A nanobody against a KOW domain-containing protein

The surface this nanobody covers is made of a short helix, nearby strands and their connecting loops, with greasy side chains lying among polar ones. It belongs to a KOW domain-containing protein from Burkholderiaceae, and the sequence shown may be just one domain. All structures and outcomes here are computed, with nothing measured in a laboratory.

Target: MASKSGDEVKVGDTLIVGFNGGIAQVKALRPYQGQLLELMGEGTQIASFHGTPAEMTLCAKSVFNVA

Starting nanobody: QVQLVESGGGLVQAGGSLRLSCAASGRISSNYATGWFRQAPGKEREIVGAISNAGGRTYYADSVRGRVTISRDYAQNTVYLQMNSLKPEDTAVYYCAAFDISLITSEADKIGTSYWGQGTQVTVSS

A model of the two together, with the target as the first chain:
Amino acid sequence: MASKSGDEVKVGDTLIVGFNGGIAQVKALRPYQGQLLELMGEGTQIASFHGTPAEMTLCAKSVFNVA
Amino acid sequence: QVQLVESGGGLVQAGGSLRLSCAASGRISSNYATGWFRQAPGKEREIVGAISNAGGRTYYADSVRGRVTISRDYAQNTVYLQMNSLKPEDTAVYYCAAFDISLITSEADKIGTSYWGQGTQVTVSS
């Protein structure tokens, strides 16, 4: 099991998540531009996923498990 | 299930200091942050600052930056808001809340929160 910080996740990565049956493939990424950027870390991204309307904020300072 | 209990509010003179406490009963996930919010009469609730559960990173709103400090006691599962150089404009009900950082998206920046405290009044007299 590999891991990435939130700023290192790329379109096409499959993340281990708590929705969509436990995994979701990143469809698109856009930068987080809200007031909490300092808390989350520069490079924080918002991900959308194939097969679900859910979005997830990928904090730059957090680690995500990649399948 | 997590419950948040604030304490430490009260009446203080301008220029004074006050420390608020937010004790959590239960486990809060590492992708959460704990934040302090305030609401003055006739105004919308606004964030004062927050601290991430993992790593202890902090955020402070511009209106309070340099005058407040948020810290965490992991052993007691408690987050503190130290407020210094208080001004009458700081008068408000102060709430603590725990919120999932991954659910906060850009410009709308509405802090959807899973857990809120009951609020504690801070009154700063001139």

Residues are numbered sequentially along each chain, not by an antibody convention. Initially, the binder's CDR2 loop places Arg57 against target Leu39 and Lys61, and Tyr59 against Gln35, Leu36 and Glu38. Framework Arg65 forms a salt bridge with target Glu38. The binder's CDR3 meets target Leu36, Met40, Ile46, Thr57 and Cys59. Every mutation is in the binder, and each mutant is made from and compared with the baseline, the best design so far.

What happens with I101V, in CDR3?

Prediction: The mutation is tolerated. Valine is one carbon smaller than isoleucine but still rests against target Met40 and Cys59, so that carbon seems dispensable. With no clear gain, the baseline keeps Ile101.

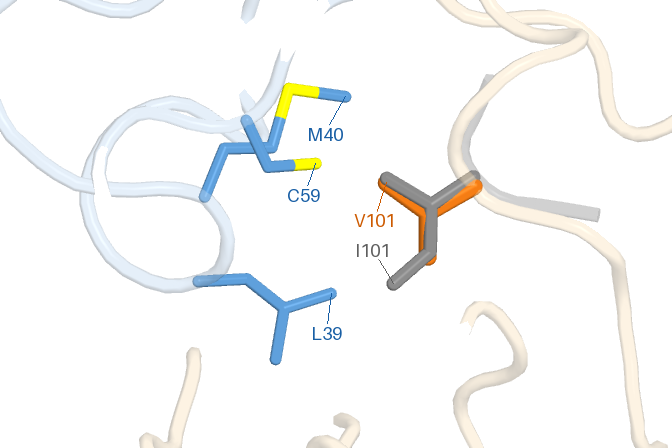
I101V beside target Leu39, Met40 and Cys59, with the old side chain gray, the new one orange and target residues blue. In every panel, a dashed line is a polar contact in that particular model; only those that persist from model to model count as bonds in the text.

How does R57W, in CDR2, fare?

Prediction: Binding is expected to weaken. Binder Arg57 hydrogen-bonds to the backbone of target Leu39 and lies against Lys61, whereas the tryptophan mutant cannot be placed reliably. A rigid ring probably cannot reproduce arginine's flexible reach and hydrogen bonding. Arg57 stays.

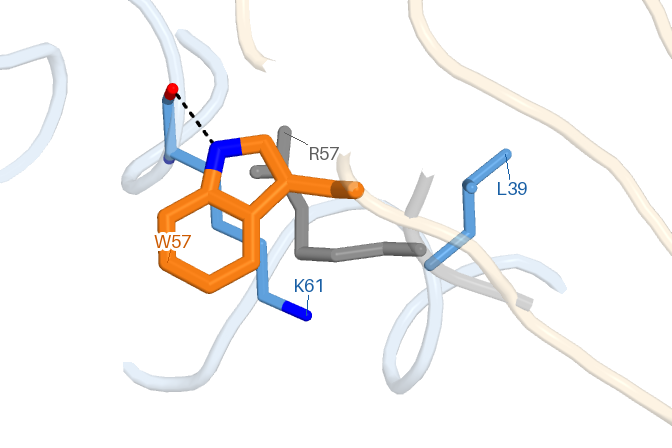
R57W with target Leu39 and Lys61.

What does Y59V do in CDR2?

Prediction: The calculation disfavors it. The tyrosine spreads across target Gln35, Leu36 and Glu38, and with valine the binding arrangement becomes uncertain. Valine is probably too short to cover that stretch, and it is not kept.

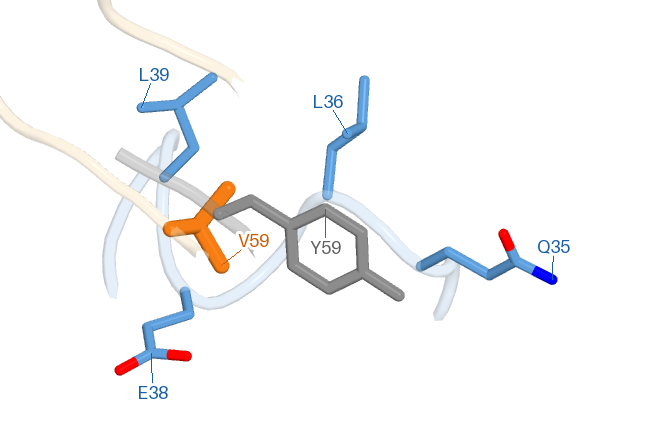
Y59V with target Gln35, Leu36, Glu38 and Leu39.

What follows from S52E, also in CDR2?

Prediction: Computed affinity is lower. The serine only grazes target Leu39, yet glutamate leaves no dependable model of the complex. A longer, charged side chain may be costly beside a leucine that cannot replace its bonds to water. The baseline retains serine.

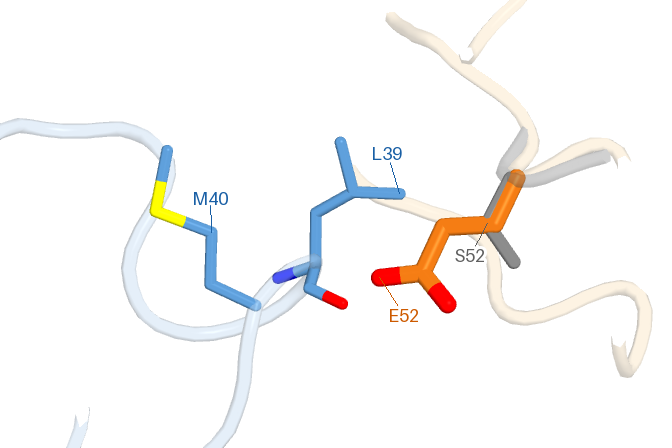
S52E laid onto the earlier design's pose, with target Leu39 and Met40.

What is the effect of T105I, in CDR3?

Prediction: It is damaging in the calculation. Binder Thr105 sits against target Ile46, so isoleucine might seem a natural partner, but the mutant finds no convincing placement. The site may need threonine's compact shape or its hydroxyl, and the threonine remains.

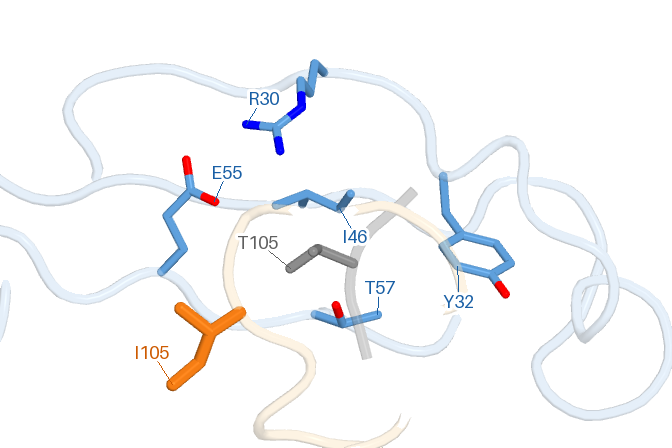
T105I laid onto the earlier design's pose, with target Arg30, Tyr32, Ile46, Glu55 and Thr57.

How does Y59L compare with the baseline?

Prediction: This mutant is modelled to bind more weakly and is set aside. Its position on the target is unresolved. Leucine reaches farther than valine but lacks tyrosine's flat ring and hydroxyl, which suggests that greasiness alone is insufficient along target Gln35, Leu36 and Glu38.

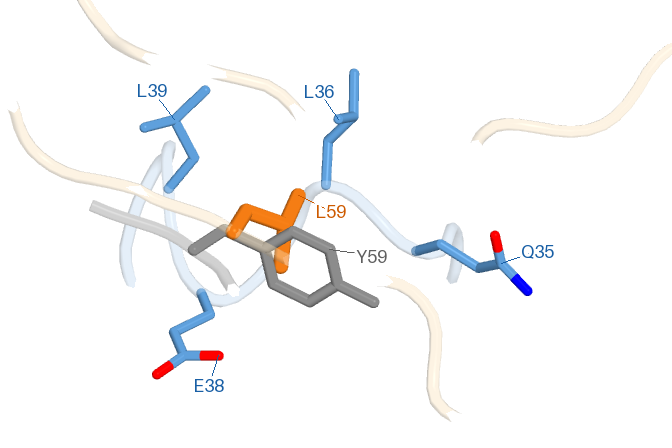
Y59L with target Gln35, Leu36, Glu38 and Leu39.

And what about Y59R?

Prediction: This mutation is also disfavored. Arginine could in principle pair with target Glu38, but no trustworthy complex emerges. Short, medium and long replacements all fall behind, pointing to tyrosine's broad aromatic shape as the likely asset. Tyr59 stays.

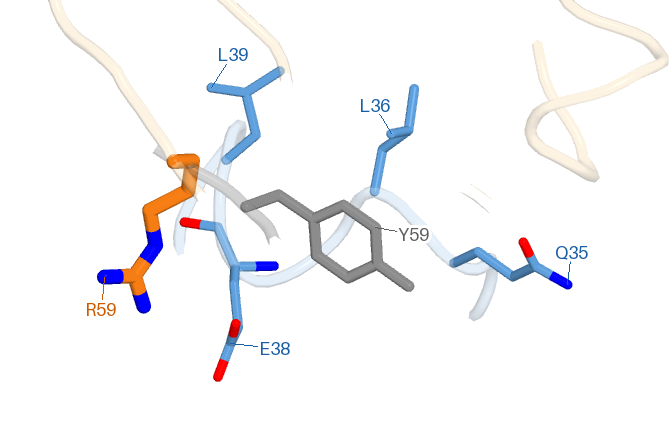
Y59R with target Gln35, Leu36, Glu38 and Leu39.

What comes of S52N?

Prediction: Computed affinity is about the same. Where serine hardly reaches target Leu39, asparagine presses against it and hydrogen-bonds to its backbone. Binder Arg57 loses its own bond to that backbone while touching target Gly41, and binder Phe99 gains contact with Leu39. Trading one hydrogen bond for another may explain the even result. Serine remains in the baseline.

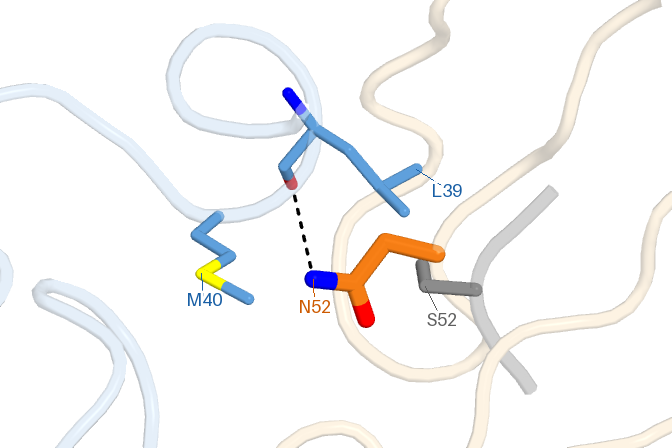
S52N with target Leu39 and Met40.

How does the design respond to I51F, in CDR2?

Prediction: The mutation is expected to weaken binding and is dropped. The isoleucine has only marginal contact with target Leu39, and the phenylalanine mutant has no well-defined placement. So faint a contact does not explain the loss; the ring might disturb the nanobody's own packing.

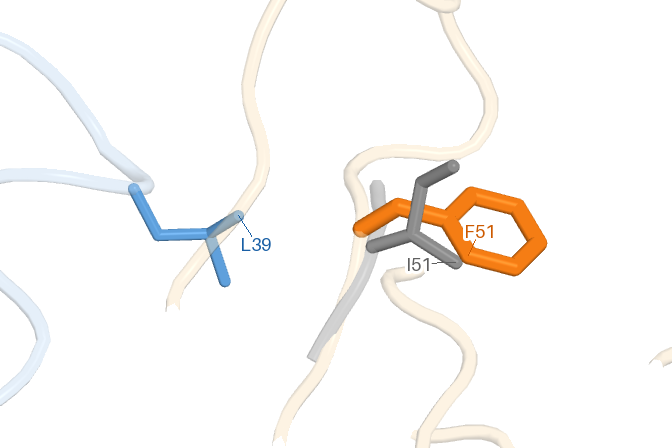
I51F with target Leu39.

What happens with T105D?

Prediction: Modelled affinity falls. Aspartate would put a charge where threonine meets target Ile46, and the complex becomes uncertain. Since isoleucine is also disfavored, a small, neutral, partly polar side chain seems the best fit. Thr105 is retained.

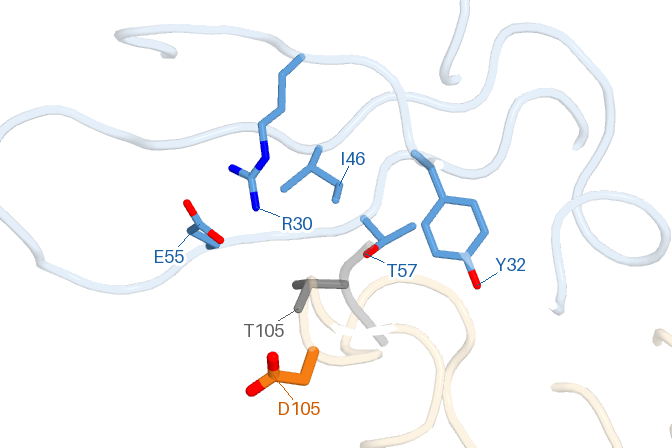
T105D laid onto the earlier design's pose, with target Arg30, Tyr32, Ile46, Glu55 and Thr57.

What does S102L do in CDR3?

Prediction: The calculation rates it as damaging. The serine forms a backbone-to-backbone hydrogen bond with target Thr57, while the leucine mutant yields no reliable arrangement. Leucine could make the same bond, so the contacts leave the loss unexplained, though its branched shape may fit poorly. It is not adopted.

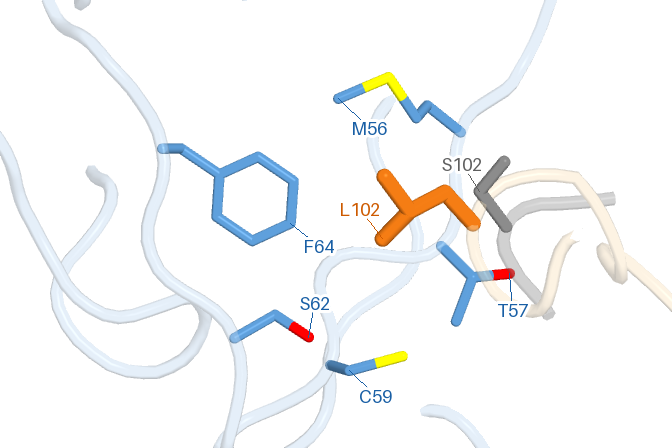
S102L with target Met56, Thr57, Cys59, Ser62 and Phe64.

How does I104Y, in CDR3, turn out?

Prediction: Weaker binding is expected. The isoleucine nestles against target Leu36 and Met40 while its backbone hydrogen-bonds to Thr57. With tyrosine, the binder's placement is in doubt, perhaps because the larger ring crowds this greasy spot and displaces the backbone. Ile104 stays.

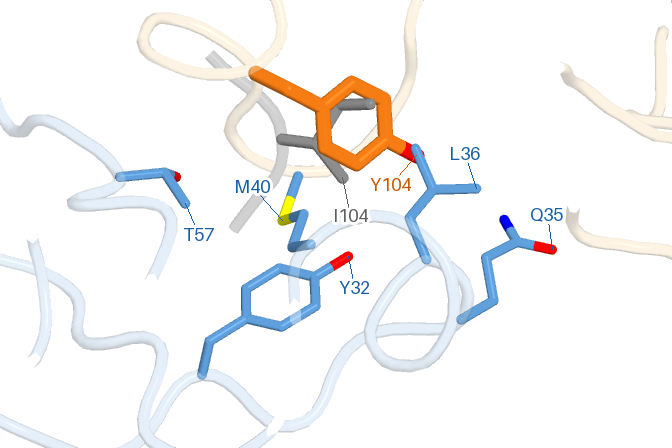
I104Y with target Tyr32, Gln35, Leu36, Met40 and Thr57.

What is the effect of A50S, in CDR2?

Prediction: It is disfavored by the calculation. The alanine just brushes target Leu39, yet adding one oxygen leaves no credible model of the complex. The contacts offer little explanation, although a hydroxyl may be unwelcome in nonpolar surroundings. The baseline keeps alanine.

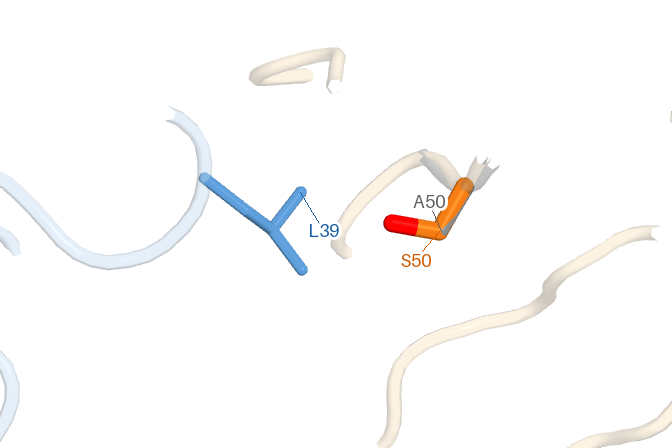
A50S laid onto the earlier design's pose, with target Leu39.

What follows from E107D, in CDR3?

Prediction: The mutant is modelled to bind more tightly. Glutamate has no persistent contact with the target, whereas aspartate settles against Gln35. The backbone of binder Ala108 gains a hydrogen bond to Gln35, and binder Ser52 and Tyr59 now lean on target Leu39, although Ile101 loses touch with target Cys59. The charge is unchanged, so the shorter side chain probably lets the loop sit more snugly. This mutant becomes the baseline.

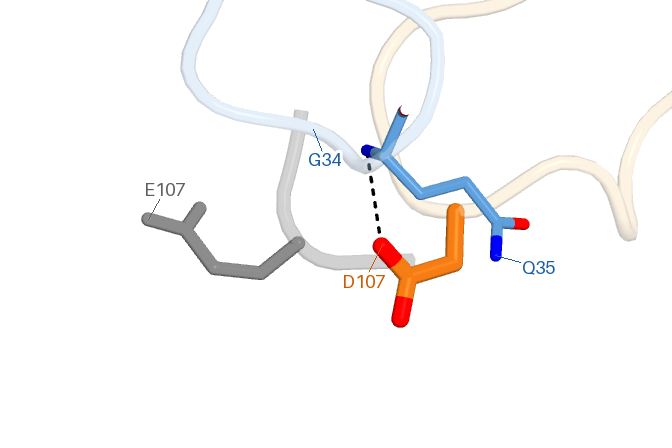
E107D with target Gly34 and Gln35, the old binder laid onto the new pose.

How does S102R fare on this baseline?

Prediction: The mutation is computed to be advantageous. Arginine keeps serine's backbone bond to target Thr57 and adds contact with Met56, while binder Ile101 regains target Cys59. Its long, unbranched chain may lie along the methionine in a way leucine cannot, though leucine was tried without Asp107, so the comparison is imperfect. Arg102 joins Asp107 in the baseline.

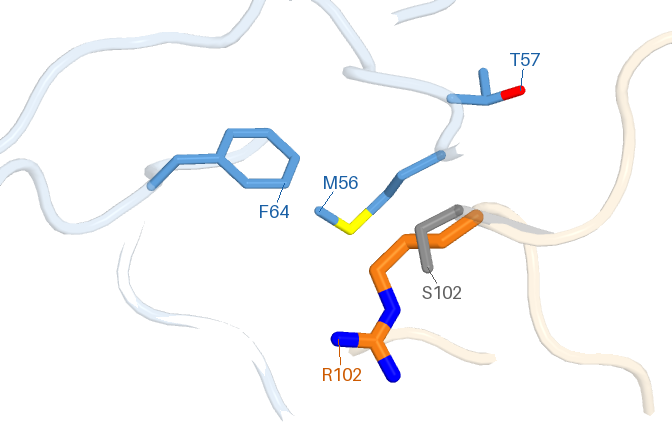
S102R with target Met56, Thr57 and Phe64.

What happens with I101L?

Prediction: Computed affinity is higher. Leucine keeps isoleucine's contacts with target Met40 and Cys59 and also reaches Leu39. Moving the branch one carbon outward seems to extend coverage of this greasy patch, whereas valine, on the starting design, merely preserves it. Leu101 is carried forward.

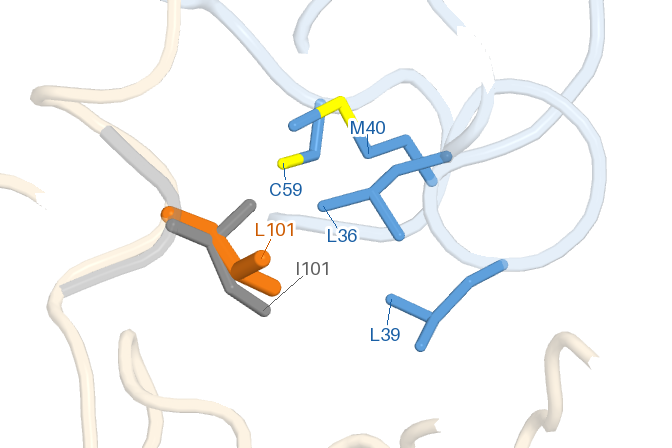
I101L with target Leu36, Leu39, Met40 and Cys59.

The best design overall combines E107D, S102R and I101L. It is predicted to bind far more tightly than the starting nanobody, and its interface is modelled with confidence.

Final nanobody: QVQLVESGGGLVQAGGSLRLSCAASGRISSNYATGWFRQAPGKEREIVGAISNAGGRTYYADSVRGRVTISRDYAQNTVYLQMNSLKPEDTAVYYCAAFDLRLITSDADKIGTSYWGQGTQVTVSS

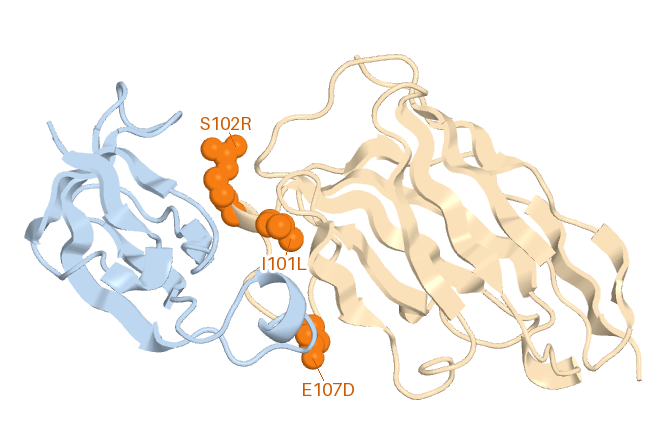
The whole final complex, with the target pale blue, the binder pale orange and side chains that differ from the start as orange spheres.

The predictions favor covering target Leu39 and Met40 with closely fitting nonpolar side chains. In the final model, binder Leu101 touches both, along with Cys59, while Ile104 meets Met40. Compact Thr105 suits target Ile46. The backbones of binder residues 102 and 104 hydrogen-bond to target Thr57, and the long Arg102 side chain extends over Met56 and Phe64.

Along the helix and the loop before it, the predictions favor a ring at binder position 59, where tyrosine spans target Gln35, Leu36, Glu38 and Leu39 and hydrogen-bonds to Gln35. Polar contacts complete the interface: binder Arg57 bonds to the Leu39 backbone, Arg65 pairs with Glu38, and the short Asp107 bonds to the Gln35 backbone. Binder position 52 accepts a small neutral residue, either serine or asparagine.

The calculations advise against large rings at binder positions 51, 57 and 104, acids at 52 and 105, and valine, leucine or arginine at 59. They also disfavor serine at 50, leucine at 102 and isoleucine at 105. A greasy neighbor on this target does not make every greasy side chain suitable, since length and branching appear to matter as well.